Scientist: Which surface of the Bacillota phosphocarrier protein HPr does this nanobody cover?

The target is: MEKVTVTVVNAVGLHARPASLLTKLVKGFECDIEVYKNGNDNKRHQPKSILSIMALGAVQGDKLTFEAKGKDEKEAIKAIEDFVRNGCGE

The starting nanobody is: EVQLVESGGGLVQPGGSLTLSCAASGSTFSSLVPAWYRQAPGKKRELVAGIDNEGEPSYADSVKGRFTISRDNAKNSVYLQMNSLRAEDTAVYYCAVLDILTPFELHWGQGTLVTVSS

Predicted complex (target, then binder):
């Protein structure tokens, strides 16, 4: 299992286009991926689902923890970290 | 630009039912991910239900088993069937869509009031 915590830096957060881009990115990996925000690990969302990401409601300044478990877990976590750190495509 | 028209709100007694409708225009409906949000007085707007462009529904825990979302691509419409309504379901309900082909922002309707009261 691989894990990363990153801060949302873009003004829009994970709504609209950033949510769509994150979903497309993570669907490219075989591993199981979950995300939760601000340490709330009992309220987990599935970034492979655009509706789940919309429900997460992440905004600028939120801390997101992604957990990946599977064959390509290291590659997935690296890609997600880079994506969020660079402003979620914004 | 996407335009959204909600209808179906009103006053209903506890245990009653309502069907909300949202008609979309100005975009290709098959690329839309519609959702219903609600905002009760003094509370933040919350996601109630959504249905993705493949027809897969999702629900907030508070409404599972009572609400059913559906879409009719031929009518460019999304529906929320609300059954077994409770006082805590009283809110303004907003239709919202994300167009996955041009996903710049959520597009919002004007809202329709649902009041559940004796």
């Amino acid at each position: 299992m691989e894990k990363v915590t990153v801060t949302v830096v873009n003004a829009v957060g994970l709504h609209a286009r950033p949510a769509s881009l994150l979903t497309k990115l993570v669907k490219g990996f075989e591993c199981d991926i979950e995300v939760y925000k601000n340490g709330n690990d009992n309220k987990r969302h599935q970034p492979k689902s655009i509706l789940s990401i919309m429900a997460l409601g992440a905004v600028q300044g939120d801390k997101l923890t992604f957990e990946a478990k599977g064959k390509d877990e290291k590659e997935a976590i690296k890609a997600i970290e880079d994506f969020v750190r660079n402003g979620c495509g914004e | 630009e996407v335009q959204l028209v909600e209808s179906g709100g009103g006053l209903v007694q506890p245990g009653g039912s309502l069907t909300l409708s949202c008609a979309a225009s100005g975009s290709t409906f098959s690329s839309l991910v519609p959702a219903w949000y609600r905002q009760a007085p003094g509370k933040k707007r919350e996601l109630v239900a959504g249905i993705d462009n493949e027809g897969e529904p999702s629900y907030a825990d508070s409404v599972k088993g009572r609400f059913t979302i559906s879409r009719d691509n031929a009518k460019n419409s999304v529906y929320l069937q609300m059954n077994s309504l409770r006082a805590e379901d009283t809110a303004v309900y907003y239709c919202a869509v994300l167009d996955i082909l041009t996903p710049f922002e959520l597009h919002w309707g004007q809202g329709t009031l649902v009041t559940v009261s004796s």

Colleague: It covers a mostly helical patch, with A16, R17 and S20 in one part and the hydrophobic I50, L51, M54 and A55 in another. All structures and binding outcomes here are computed, not measured. Numbering runs sequentially along each chain, with no antibody scheme. Each mutant is compared with the template, meaning the best design so far.

Scientist: What does L98→F do in the binder's CDR3?

Colleague: It is predicted to be harmful. Leucine rests against target A16 and I50, whereas the mutant has no reliable placement. The larger, rigid ring may not fit there.

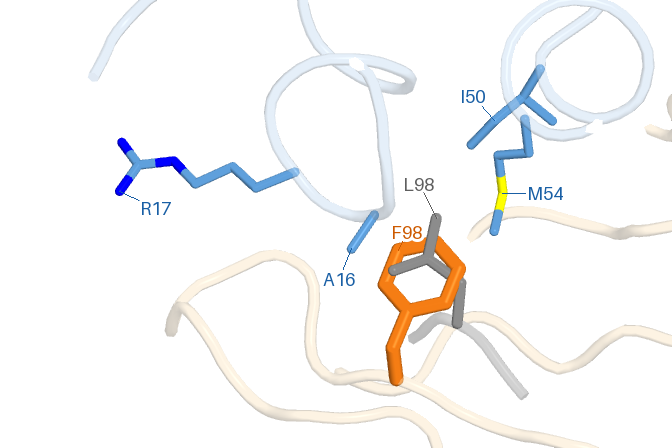
L98→F, with the old side chain gray, the new one orange, and target A16, R17, I50 and M54 blue. These views use one predicted model apiece and draw its polar contacts as dashes; the discussion ignores those that don't recur across predictions.

Scientist: And F104→R, in the same loop?

Colleague: That is predicted to be harmless but no gain, so the template stays. Phenylalanine lies against target R17, while arginine only grazes A16 and R17. Binder P103 also loses its backbone hydrogen bond to R17, so the contacts don't explain the tolerance.

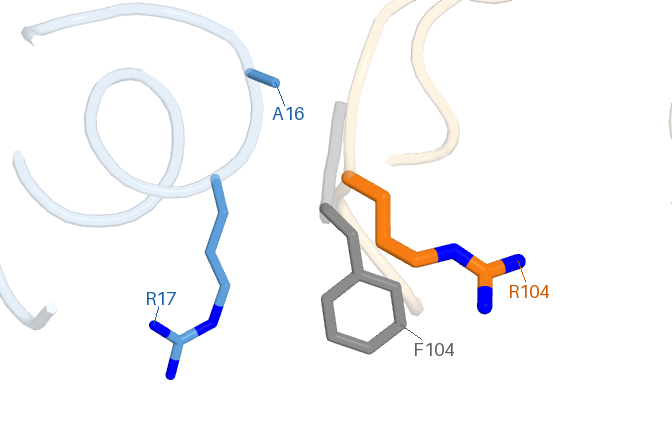
F104→R beside target A16 and R17.

Scientist: What about P103→G, next door?

Colleague: It is predicted to be harmful. Proline makes that hydrogen bond and sits against target S20, but with glycine the binding arrangement is uncertain. Added flexibility may leave the backbone less well aligned.

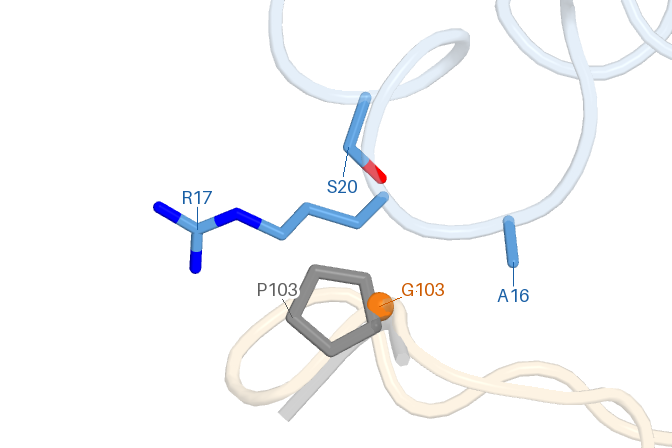
P103→G near target A16, R17 and S20.

Scientist: How does P103→Q fare?

Colleague: This too is predicted to be harmful. No dependable pose shows what replaces proline's contacts with target R17 and S20. Glutamine offers hydrogen bonds but lacks the ring that restrains the backbone.

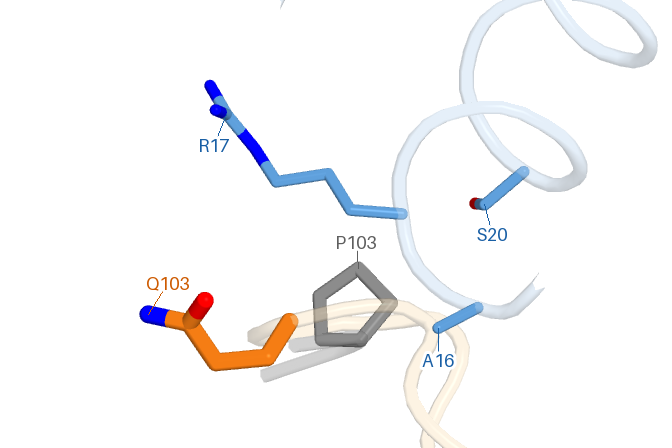
P103→Q laid onto the template's pose, with target A16, R17 and S20.

Scientist: Suppose D52→E in CDR2 comes with P103→A?

Colleague: The pair is predicted to be harmful. In the template, binder D52 brushes target L51 and proline engages R17 and S20. The mutant cannot be placed with confidence, and this comparison doesn't separate the two mutations.

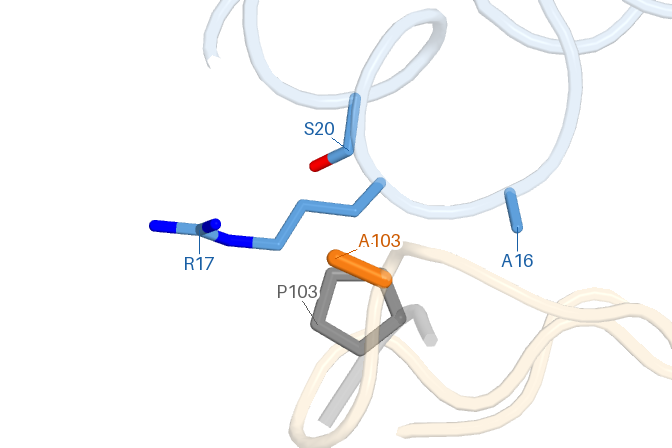
P103→A from the double mutant, laid onto the template's pose near target A16, R17 and S20.

Scientist: What happens with I100→R in CDR3?

Colleague: It is predicted to be very harmful. Isoleucine has no consistent target contact, and the mutant has no reliable pose, so contacts don't explain it. Perhaps isoleucine supports the loop's shape.

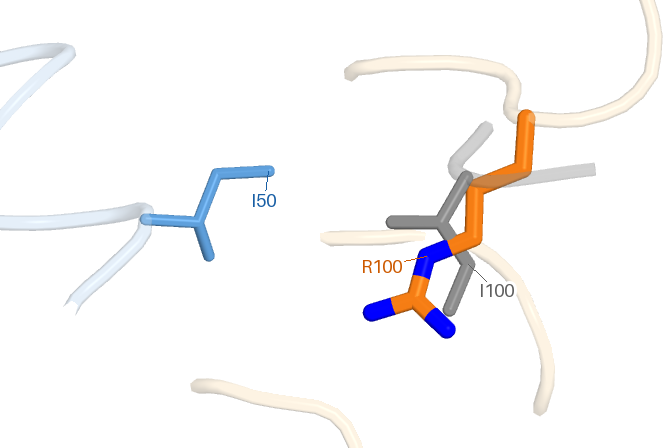
I100→R laid onto the template's pose, with target I50.

Scientist: And I100→W?

Colleague: That is predicted to be harmful, though less severely. Again the placement is uncertain, with no steady contact to lose. Tryptophan is hydrophobic too, so isoleucine's size or branching may matter.

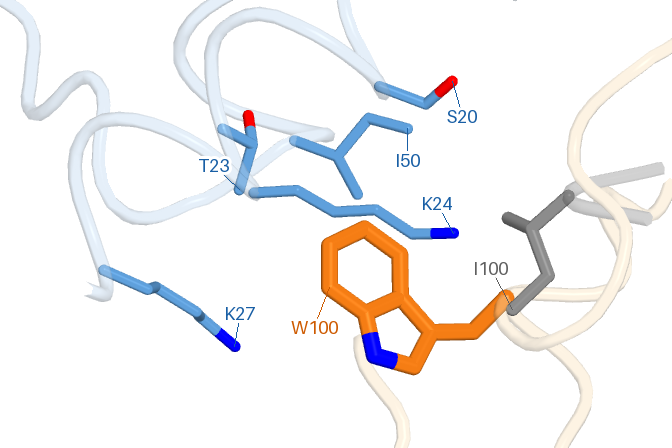
I100→W with target S20, T23, K24, K27 and I50.

Scientist: What does P34→V do in CDR1?

Colleague: It is predicted to be helpful, and V34 joins the template. Proline makes no lasting target contact, while valine just reaches target L51, and binder L98 loses its packing against I50. That hardly explains a gain. Valine may suit the local backbone better, since it restores an amide hydrogen and favors extended strands.

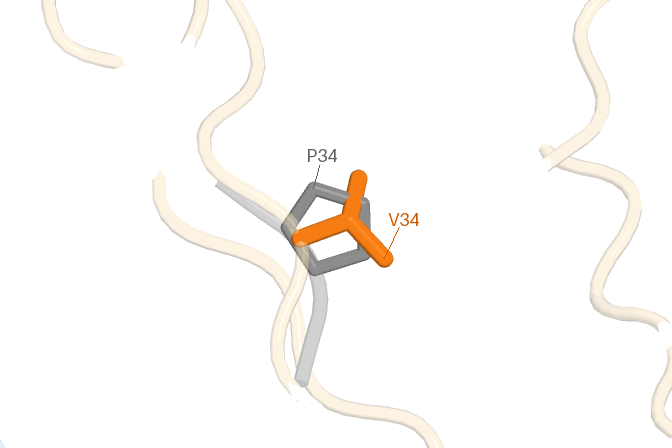
P34→V, with no target residue close enough to be drawn.

Scientist: On that template, what about P103→I?

Colleague: It is predicted to be harmful. Proline now packs against both target R17 and S20, besides making its hydrogen bond. Isoleucine keeps only the R17 packing, and a new contact between binder L106 and target M54 apparently cannot compensate.

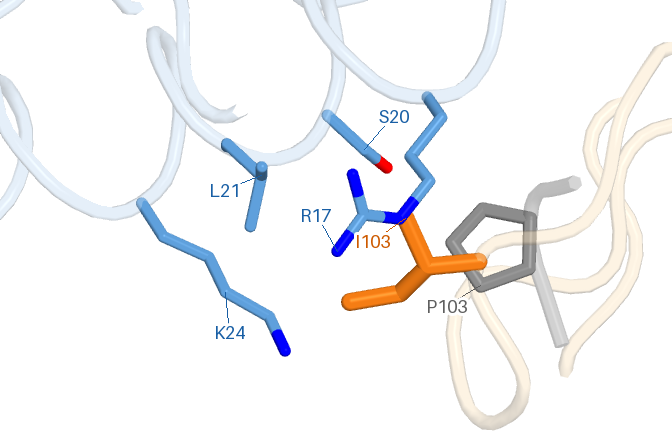
P103→I near target R17, S20, L21 and K24.

Scientist: How about G50→I in CDR2?

Colleague: That mutation is predicted to be very harmful. Glycine lightly touches target L51, and with isoleucine no convincing pose emerges. A side chain here probably takes space that L51 needs.

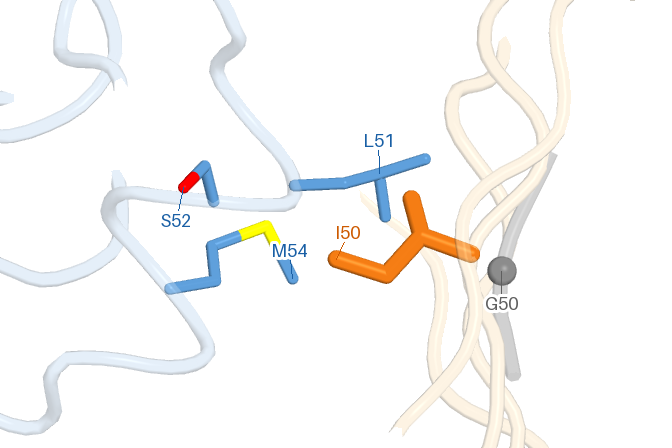
G50→I laid onto the template's pose, with target L51, S52 and M54.

Scientist: What is the effect of P103→N?

Colleague: It is predicted to be harmful. Asparagine keeps none of proline's contacts with target R17 and S20. Binder L98, F104 and L106 gain packing against target I50, S20 and M54 respectively, but that seems a poor substitute.

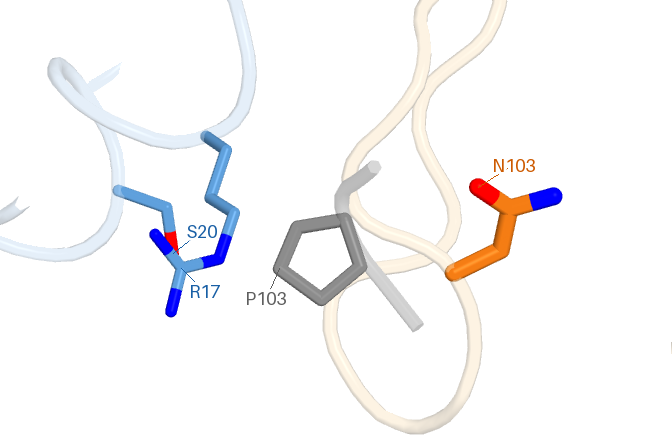
P103→N beside target R17 and S20.

Scientist: And D52→M?

Colleague: Methionine is predicted to be very harmful. Aspartate's light touch on target L51 gives way to an uncertain pose. Sitting near a leucine need not make a position suit hydrophobic residues, and the short polar group may help organize CDR2.

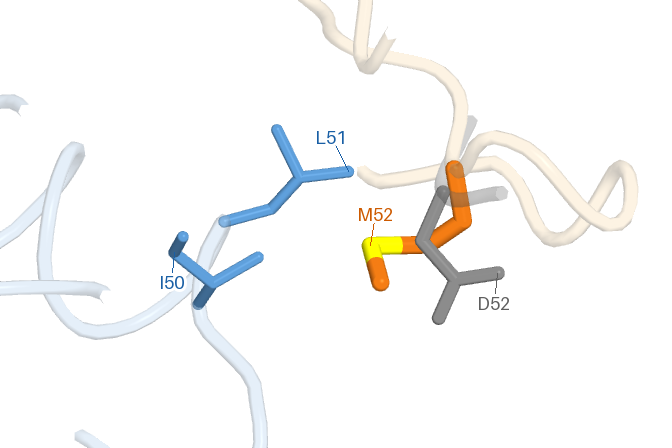
D52→M near target I50 and L51.

Scientist: What about A35→H in CDR1?

Colleague: It is predicted to be very harmful. Alanine just meets target L51 and M54, while the mutant finds no reliable fit. A bulky polar ring probably crowds those hydrophobic side chains.

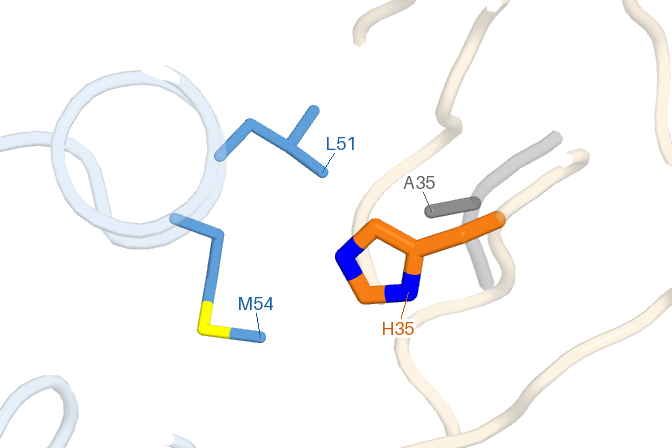
A35→H with target L51 and M54.

Scientist: How does D52→V do together with E105→M in CDR3?

Colleague: Together they are predicted to be very harmful. Binder D52 grazes target L51 and binder E105 grazes A16, but the mutant's placement is unresolved. Both mutations remove a negative charge, and neither can be blamed alone.

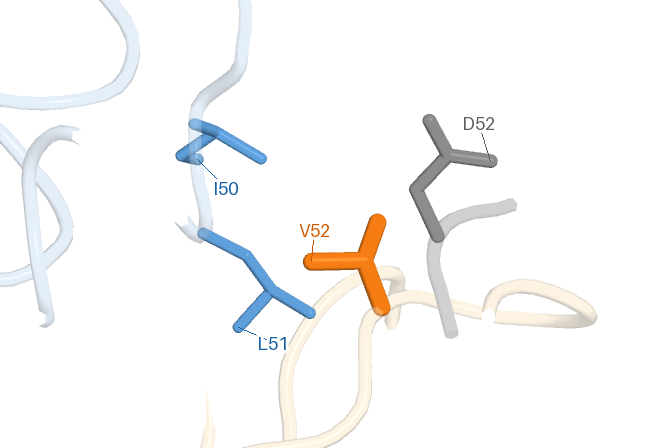
D52→V from the double mutant, near target I50 and L51.

Scientist: What about P103→A by itself?

Colleague: It is predicted to be harmful. Alanine only skims target R17, losing the hydrogen bond and the S20 packing. As with the other replacements here, the likely cost is losing the ring that shapes the backbone.

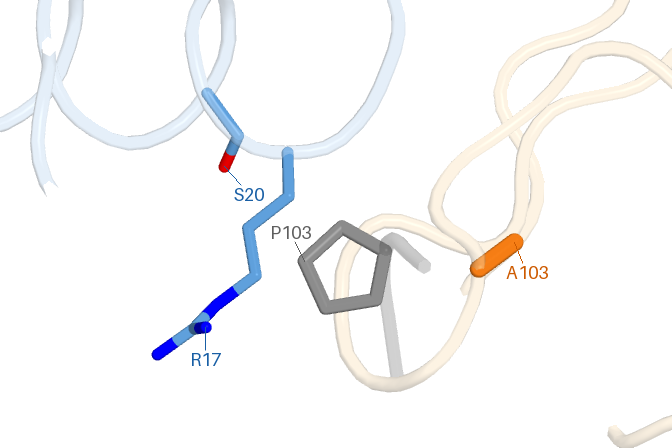
P103→A beside target R17 and S20.

Scientist: And G50→Y?

Colleague: Tyrosine is predicted to be very harmful. Glycine's slight contact with target L51 is replaced by no trustworthy pose. Both an aromatic and a branched side chain fare badly, which suggests a lack of room.

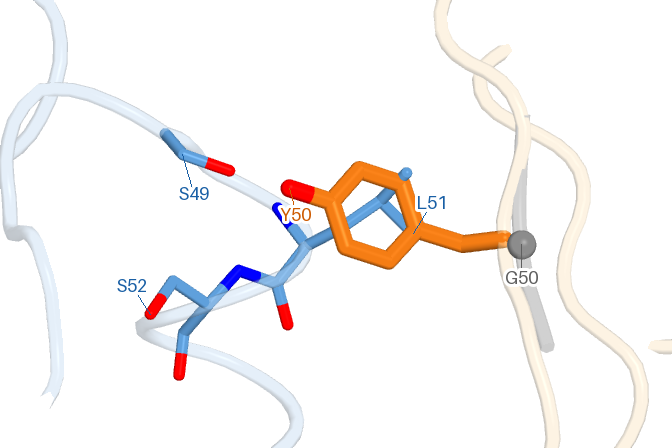
G50→Y laid onto the template's pose, with target S49, L51 and S52.

Scientist: What happens when S58→L in CDR2 accompanies F104→E?

Colleague: The pair is predicted to be helpful, and both enter the template. Serine contacts target L51, while the larger leucine covers S52 as well. Glutamate replaces phenylalanine's packing against target R17 with a salt bridge, and binder D52 settles closer against L51. Either wider packing or charge pairing could be responsible, or both.

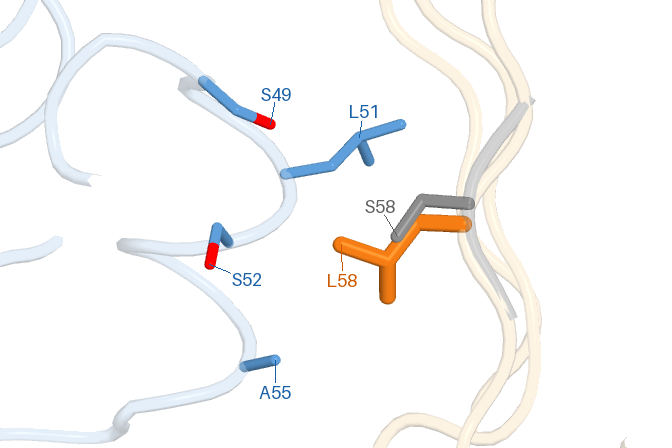
S58→L from the double mutant, with target S49, L51, S52 and A55.

Scientist: From there, what does L58→V do?

Colleague: It is predicted to be harmful, so leucine stays. Valine keeps target L51 but misses S52. Binder D52 and P103 lose their packing against target L51 and R17 respectively, although binder L106 picks up M54. Valine is probably too short to span this surface.

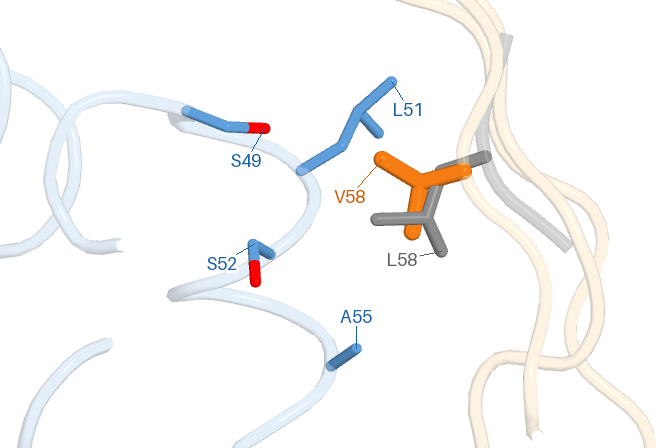
L58→V with target S49, L51, S52 and A55.

Scientist: And L58→Y?

Colleague: That is predicted to be helpful, and the mutant becomes the template. Tyrosine keeps target L51 and S52 and extends to A55. Binder L106 gains packing against target M54, while binder D52 loses its packing against L51. The broad ring plausibly covers more of the helix face.

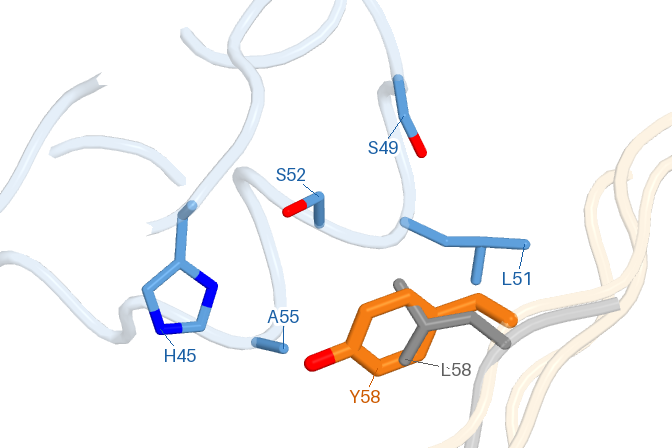
L58→Y with target H45, S49, L51, S52 and A55.

Scientist: Which design ranks best overall?

Colleague: The one carrying P34→V, S58→Y and F104→E. It is predicted to be far better than the start, and its interface is modelled with confidence.

Its sequence is: EVQLVESGGGLVQPGGSLTLSCAASGSTFSSLVVAWYRQAPGKKRELVAGIDNEGEPYYADSVKGRFTISRDNAKNSVYLQMNSLRAEDTAVYYCAVLDILTPEELHWGQGTLVTVSS

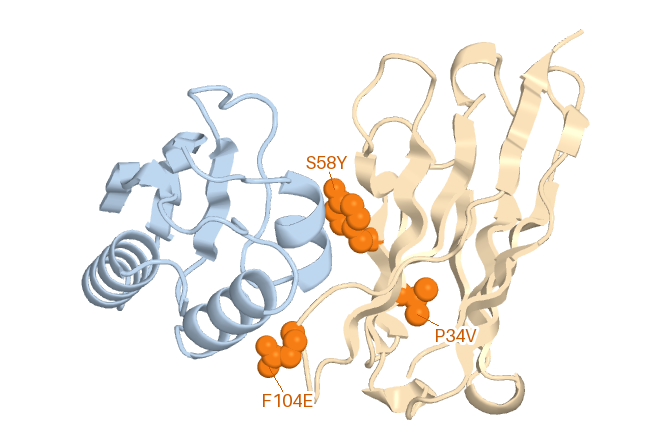
The whole final complex, with the target pale blue, the binder pale orange, and the side chains that differ from the start as orange spheres.

Scientist: So what does this target want from a binder?

Colleague: The predictions favor hydrophobic and aromatic cover over its helical patch. Binder V33 lies against target I50 and L51, framework L47 against M54 and A55, and L106 against M54. Binder position 58 does best with a large side chain, with tyrosine spanning target L51, S52 and A55.

In CDR3, they favor leucine at 98 against target A16, and proline at 103, which packs against target R17 and S20 and hydrogen bonds to the R17 backbone. Binder position 104 is more tolerant. Glutamate there can pair with target R17, but its benefit is never isolated, and the salt bridge is not among the best design's clear contacts.

The predictions also favor valine over proline at binder position 34, and keeping I100 and D52 despite their limited contact. They argue against bulk at binder G50 and A35, where target L51 seems to need room, and against replacing P103.